Changing a Minibinder Against a Protein Arginine Phosphatase

The target is the low molecular weight protein arginine phosphatase from Bacillota.

Target sequence: MEEMKKLLFVCSGNTCRSPLAKVLAERIFQEEGLEGWEIDSAGTAALHGMSASRQAMSAASALELDLSAHQSKPLTQEAVSRADLILVMTAAHKKVVLSLVPQAAGKVYTVAELAGAAGDIADPFGGSVALYLEVARELQKHLKTIARQLKTNGLPRRGSALDKEEEGRREVKDENSTGQ

Starting binder sequence: MINKEYKKVLIELIINEIRKEQRKIRKVRRKRRKSKGKDKKKLDKQLKQLIKELRQFEQKLRITLSSQ

Structure prediction before any mutation:
């Protein structure tokens, strides 16, 4: 039985975007048949034990997801080191993660970046439930793309040039005939 | 277990979060002064939540500044 792969979502307070991303990913990974993943969340500036914001809970409920059991926790070096993939909401979060654990560079991406999109996941805090729902649907779209990529290709690799070089080797390998 | 570069980057992030909350609080307070009845009560709830989140970031900043 294979060990579970660990996915960690990161935002600032761990009361809005990263708890939403976690429960969305849990459902999406199950729907896409992507097994063997343990999904968690943390915050770069989080305290322990805070509930998800009311608007985040309402947005999750509108998508038939439940955040009522969520408890915030701070990002730790141990959590970063144990994770196989770390998805952050913004470039600023990425900078914090990499300053904490520089060797994590190969496994830290913004959600948008890994989904092949530009920009950051906007902070809906202080906005309406509708704004939170808009962010949740954006996360949902990106996470469907990410789940399909993970299912097909496994964990992402930095330096796609390495993958390109290996493809080139295989093509050359077929030409290695000295049948003279 | 906090190194110098991590502490610096984290402090900058927290200060930016605090500034964002302060701007939101000022905006809500201006709106609240012009409101009455149900609208004022709704803005009071929003203000209470924004102040709670500001205090959480301020507490995290204090913890981060005092860490070794």
């Amino acid at each position: 039985m294979e060990e579970m792969k660990k996915l960690l979502f990161v935002c600032s307070g761990n009361t809005c975007r990263s708890p939403l991303a976690k429960v969305l990913a849990e459902r999406i990974f199950q729907e896409e048949g992507l097994e063997g993943w343990e999904i968690d969340s943390a915050g770069t500036a989080a305290l322990h034990g805070m509930s998800a914001s009311r608007q985040a809970m309402s947005a999750a409920s509108a998508l038939e997801l439940d955040l009522s059991a969520h408890q915030s926790k701070p990002l730790t070096q141990e959590a970063v080191s144990r994770a196989d993939l770390i998805l952050v909401m913004t470039a600023a979060h990425k900078k914090v993660v990499l300053s904490l654990v520089p060797q994590a560079a190969g496994k830290v991406y913004t959600v948008a970046e890994l989904a092949g999109a530009a920009g950051d996941i906007a902070d809906p805090f202080g906005g309406s439930v509708a704004l939170y729902l808009e962010v949740a649907r954006e996360l949902q779209k990106h996470l469907k793309t990410i789940a399909r990529q993970l299912k097909t290709n496994g964990l992402p690799r930095r330096g796609s040039a390495l993958d390109k070089e290996e493809e080139g080797r295989r093509e050359v390998k077929d030409e290695n005939s000295t049948g003279q | 277990m906090i190194n110098k570069e991590y502490k610096k980057v984290l402090i900058e992030l927290i200060i930016n979060e605090i500034r964002k909350e302060q701007r939101k609080i000022r905006k809500v307070r201006r709106k609240r002064r012009k409101s009455k009845g149900k609208d004022k009560k709704k803005l009071d709830k929003q203000l209470k939540q924004l102040i709670k989140e500001l205090r959480q970031f301020e507490q995290k900043l204090r913890i981060t500044l005092s860490s070794q």

All structures and binding outcomes described here are computed predictions, and none has been measured.

The starting binder is the first template. Its F57, on helix 2, rests against target loop residues S12 and A45, and the first mutant carries F57T. Predicted binding drops sharply, so the template stays. The mutant cannot be placed on the target with confidence. Threonine is small and polar, and probably cannot cover the surface that the phenyl ring does.

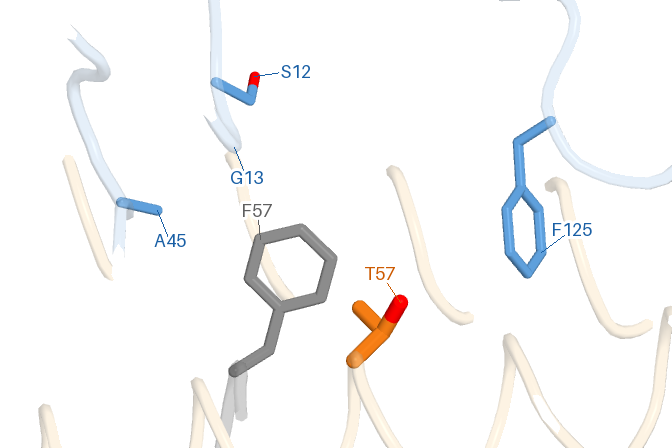
F57T near target S12, G13, A45 and F125, with the old side chain in gray, the new one in orange and target residues in blue. Only one of the repeated predictions is pictured each time, with dashes for its possible hydrogen bonds; the discussion ignores those that don't recur across predictions.

On helix 1, binder E17 touches and hydrogen-bonds to target S12, while lying near the similarly charged target D123. When E17D is introduced, predicted binding is essentially unchanged, and the change is not kept. The shorter acid holds the hydrogen bond and no longer crowds D123, but packs less against S12. Elsewhere, binder L13 gains contact with target T44, and binder K60 loses its hydrogen bond to the backbone of target A46. Gains and losses may roughly cancel.

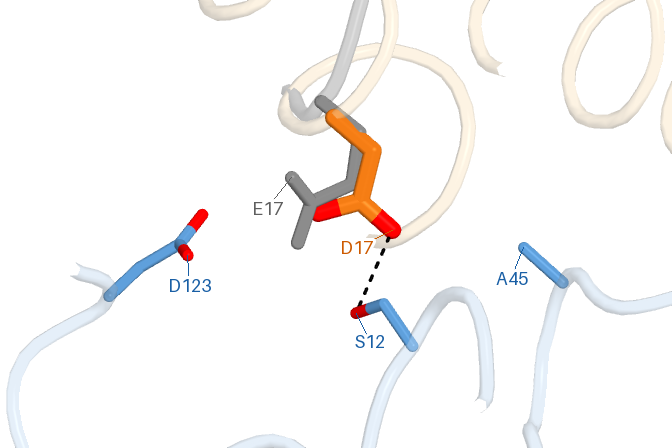
E17D with target S12, A45 and D123.

Binder E53, on helix 2, lies against the ring of target F125. The predicted effect of E53Q is strongly favorable, and this mutant becomes the template. Q53 touches the same ring, so contacts alone do not explain the gain. Glutamine has nearly the shape of glutamate without the charge, and a plausible reason is that a neutral amide costs less to shield from water beside an aromatic ring.

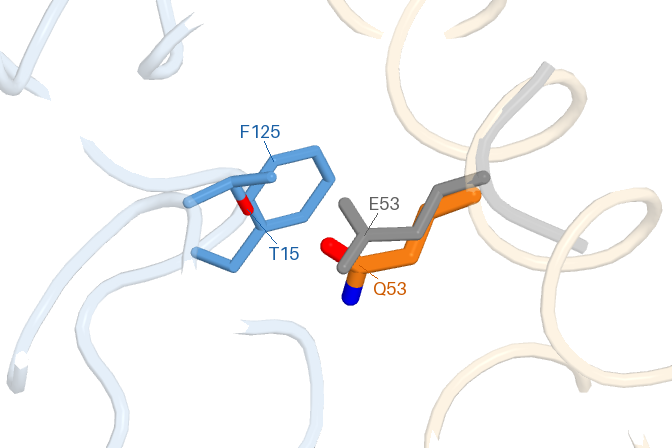
E53Q with target T15 and F125.

In this template, binder L13 on helix 1 packs against A92, H93 and V96 of a target helix. With L13W, the binder is predicted to grip the target far worse, and leucine stays. No reliable bound arrangement emerges. The double ring of tryptophan is probably too bulky for the space.

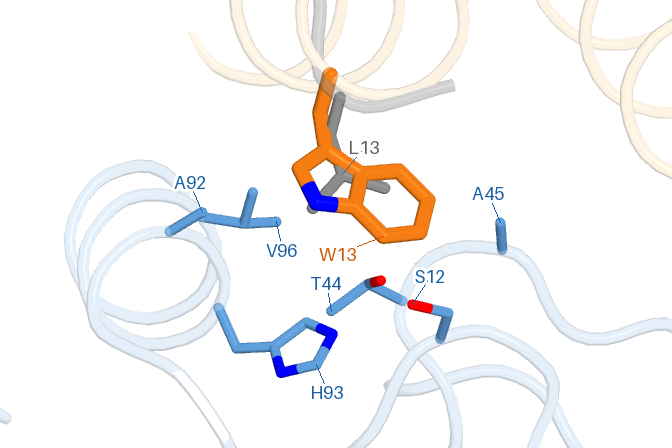
L13W with target S12, T44, A45, A92, H93 and V96.

The next mutant combines E21K and Q46V. Binder E21, on helix 1, sits near the negative charge of target D123, while binder Q46, on helix 2, touches target G126 and hydrogen-bonds to its backbone. Predicted binding is about level with the template, and neither change is kept. K21 forms a salt bridge with D123, but binder K24 loses its own bridge to that residue. V46 still touches G126 but cannot make the side-chain hydrogen bond. The pair appears to trade interactions, though the separate effects are unknown.

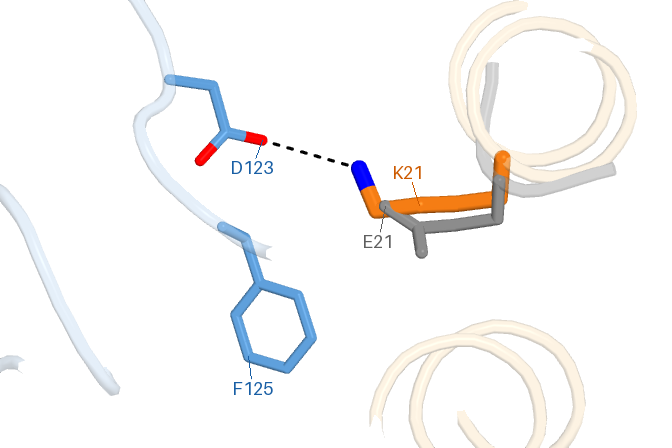
E21K with target D123 and F125.

Binder K45, on helix 2, lies close to target R54, another positive residue. When K45R is introduced, predicted binding hardly moves, and the template is retained. R45 makes no lasting contact with the target. Since ending the close approach of like charges brings no benefit, this position probably contributes little.

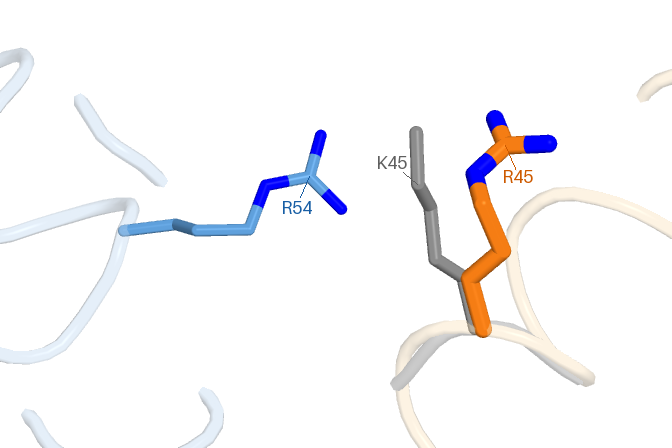
K45R with target R54.

Another mutant, L13R, replaces the binder leucine that meets target A92, H93 and V96. The predicted effect is severely detrimental, and the change is discarded. The complex cannot be modelled with confidence. Arginine is long and charged, and likely fits poorly where a compact, uncharged side chain was sheltered.

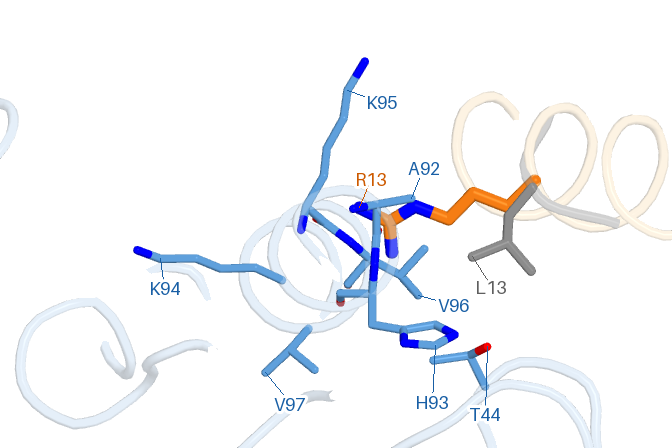
L13R laid onto the template's pose, with target T44, A92, H93, K94, K95, V96 and V97.

F57I puts an aliphatic side chain in place of the binder ring that covers target S12 and A45. With it, the binder is expected to grip much worse, so phenylalanine stays. Again there is no dependable placement. Isoleucine is hydrophobic, yet fares badly as threonine did, which suggests that the site needs the reach or flat shape of the ring. Both replacements also branch at the beta carbon, which can be awkward in a helix.

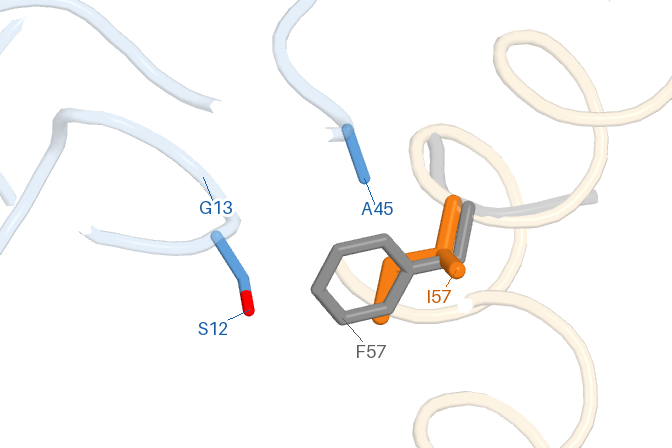
F57I laid onto the template's pose, with target S12, G13 and A45.

L13A and K24R are made together on helix 1. Binder L13 contacts target A92, H93 and V96, and binder K24 forms a salt bridge with target D123 and a hydrogen bond to the backbone of target F125. Predicted binding falls far below the template, and both changes are dropped. The binder shifts, leaving A13 just grazing target S12 and A45, and R24 grazing target M50 and S53. Binder E17 also loses its hydrogen bond to S12. Alanine may leave a gap, or arginine may miss the geometry of lysine; this mutant cannot tell them apart.

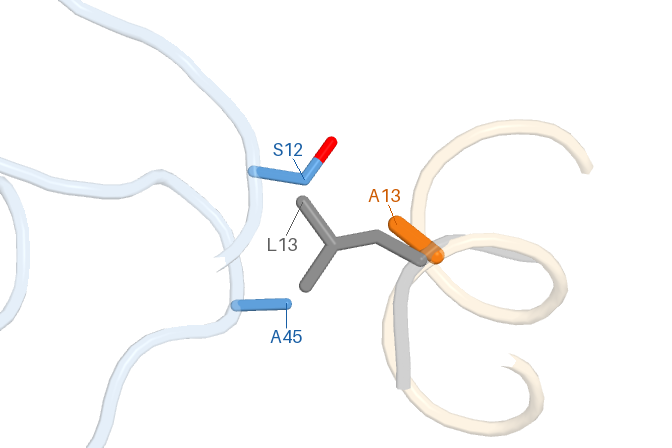
L13A with target S12 and A45, the old binder laid onto the new pose.

E17D is now made in the template carrying Q53, where binder E17 still bonds to target S12 and lies near target D123. This time, predicted binding is greatly weakened, and E17 is retained. D17 keeps the hydrogen bond, but binder L13 loses contact with target A92 and H93. The shorter side chain may alter how helix 1 sits, though the contacts do not clearly explain why the two backgrounds differ. A change that is neutral in one template need not be neutral in another.

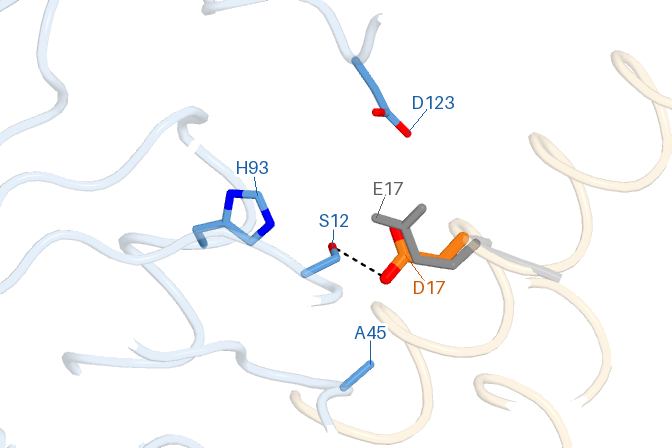
E17D with target S12, A45, H93 and D123.

Near the start of helix 1, binder Y6 lies across target V96, S99 and L100. The predicted effect of Y6L is detrimental, and the template stands. L6 reaches only S99, and the binder moves, with its V9, L10 and L13 losing contact with target S99, T44 and A92, respectively. New contacts with target F125 and L47 apparently do not compensate. The broad tyrosine ring may help seat this end of the helix.

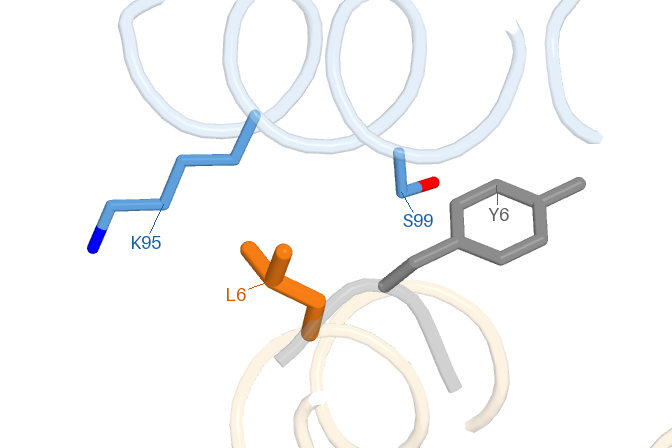
Y6L with target K95 and S99, the old binder laid onto the new pose.

Binder Q56, on helix 2, touches target loop residues L47 and M50. With Q56N, the binder is predicted to grip better, and the mutant becomes the template. N56 touches only L47, while binder Q49 gains contact with target F125. The shorter amide may let the helix settle more comfortably, although the contacts offer no firm explanation.

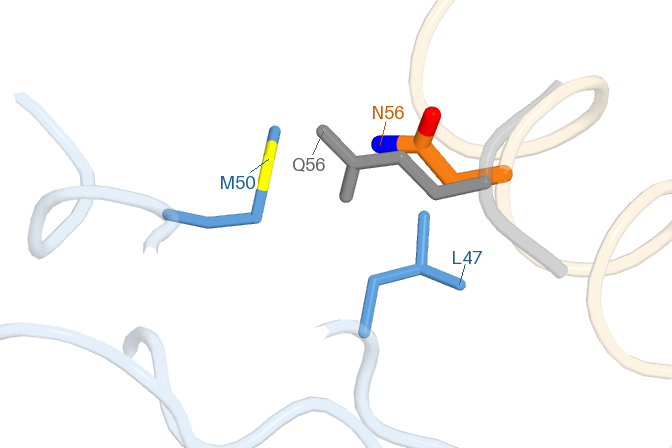
Q56N with target L47 and M50.

Y6H gives the binder a different ring where tyrosine meets target V96, S99 and L100. Predicted binding is sharply down, and tyrosine stays. H6 hydrogen-bonds to S99 and still touches S99 and L100, but loses V96. Taken with Y6L, this suggests that a large ring matters more here than an added hydrogen bond.

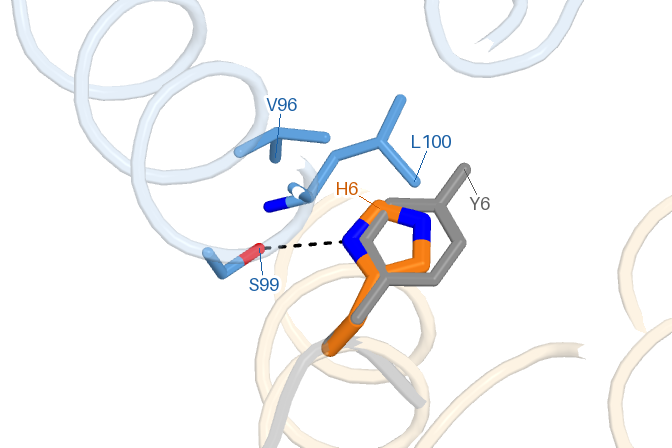
Y6H with target V96, S99 and L100.

Binder L10, on helix 1, only brushes target T44 and V96. When L10G is introduced, predicted binding is much weaker, and the change is rejected. No trustworthy model of the complex results. Such light contacts hardly account for the loss. Glycine destabilizes helices, and the leucine may also support the binder's own fold.

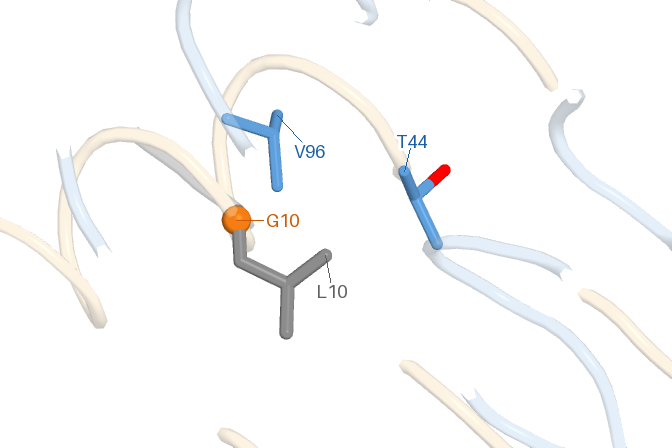
L10G laid onto the template's pose, with target T44 and V96.

L13H and E21M are combined on helix 1, where binder L13 packs against target A92, H93 and V96, and binder E21 lies near target D123. The predicted effect is favorable, and the mutant becomes the template. H13 hydrogen-bonds to target T44 and packs against T44 and V96, although binder Y6 loses contact with V96. M21 removes a negative charge near D123 and rests on target F125. Histidine may fit because it is closer to leucine in size than the other replacements, and methionine suits an aromatic neighbor, but neither can be credited alone.

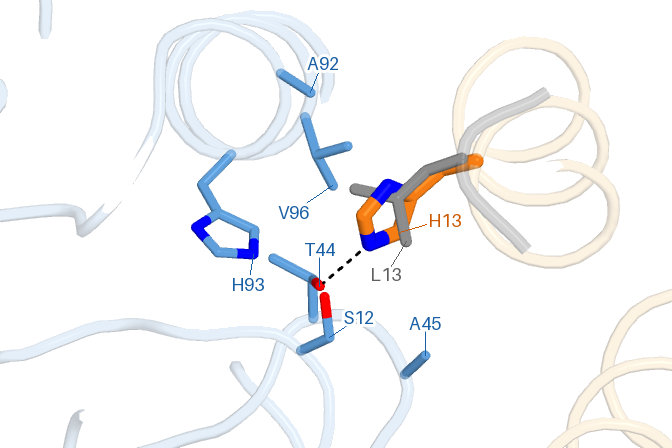
L13H with target S12, T44, A45, A92, H93 and V96.

This template is the best design overall. It carries L13H, E21M, E53Q and Q56N, has a confidently modelled interface, and is predicted to bind far better than the starting binder.

Final binder sequence: MINKEYKKVLIEHIINEIRKMQRKIRKVRRKRRKSKGKDKKKLDKQLKQLIKQLRNFEQKLRITLSSQ

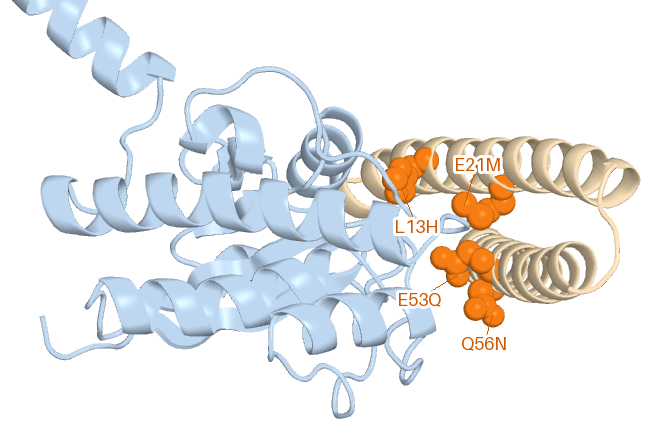
The final complex, with the target in pale blue, the binder in pale orange and side chains that differ from the start as orange spheres.

Against this target, the predictions favor large aromatic side chains at two binder positions: Y6 beside target S99 and L100, and F57 over target S12 and A45. Binder position 13, near target T44 and V96, appears to need a medium-sized residue, either leucine or, alongside M21, histidine. Around target F125 they favor neutral side chains, most clearly Q53 and possibly M21, while the short amide N56 is preferred beside target L47. Binder E17, bonded to target S12, and K24, paired with target D123, are best retained, although K24 was never changed alone. The predictions argue against smaller residues at binder positions 6 and 57, tryptophan, arginine and possibly alanine at 13, glycine at 10, aspartate at 17 alongside Q53, and a negative charge at 53.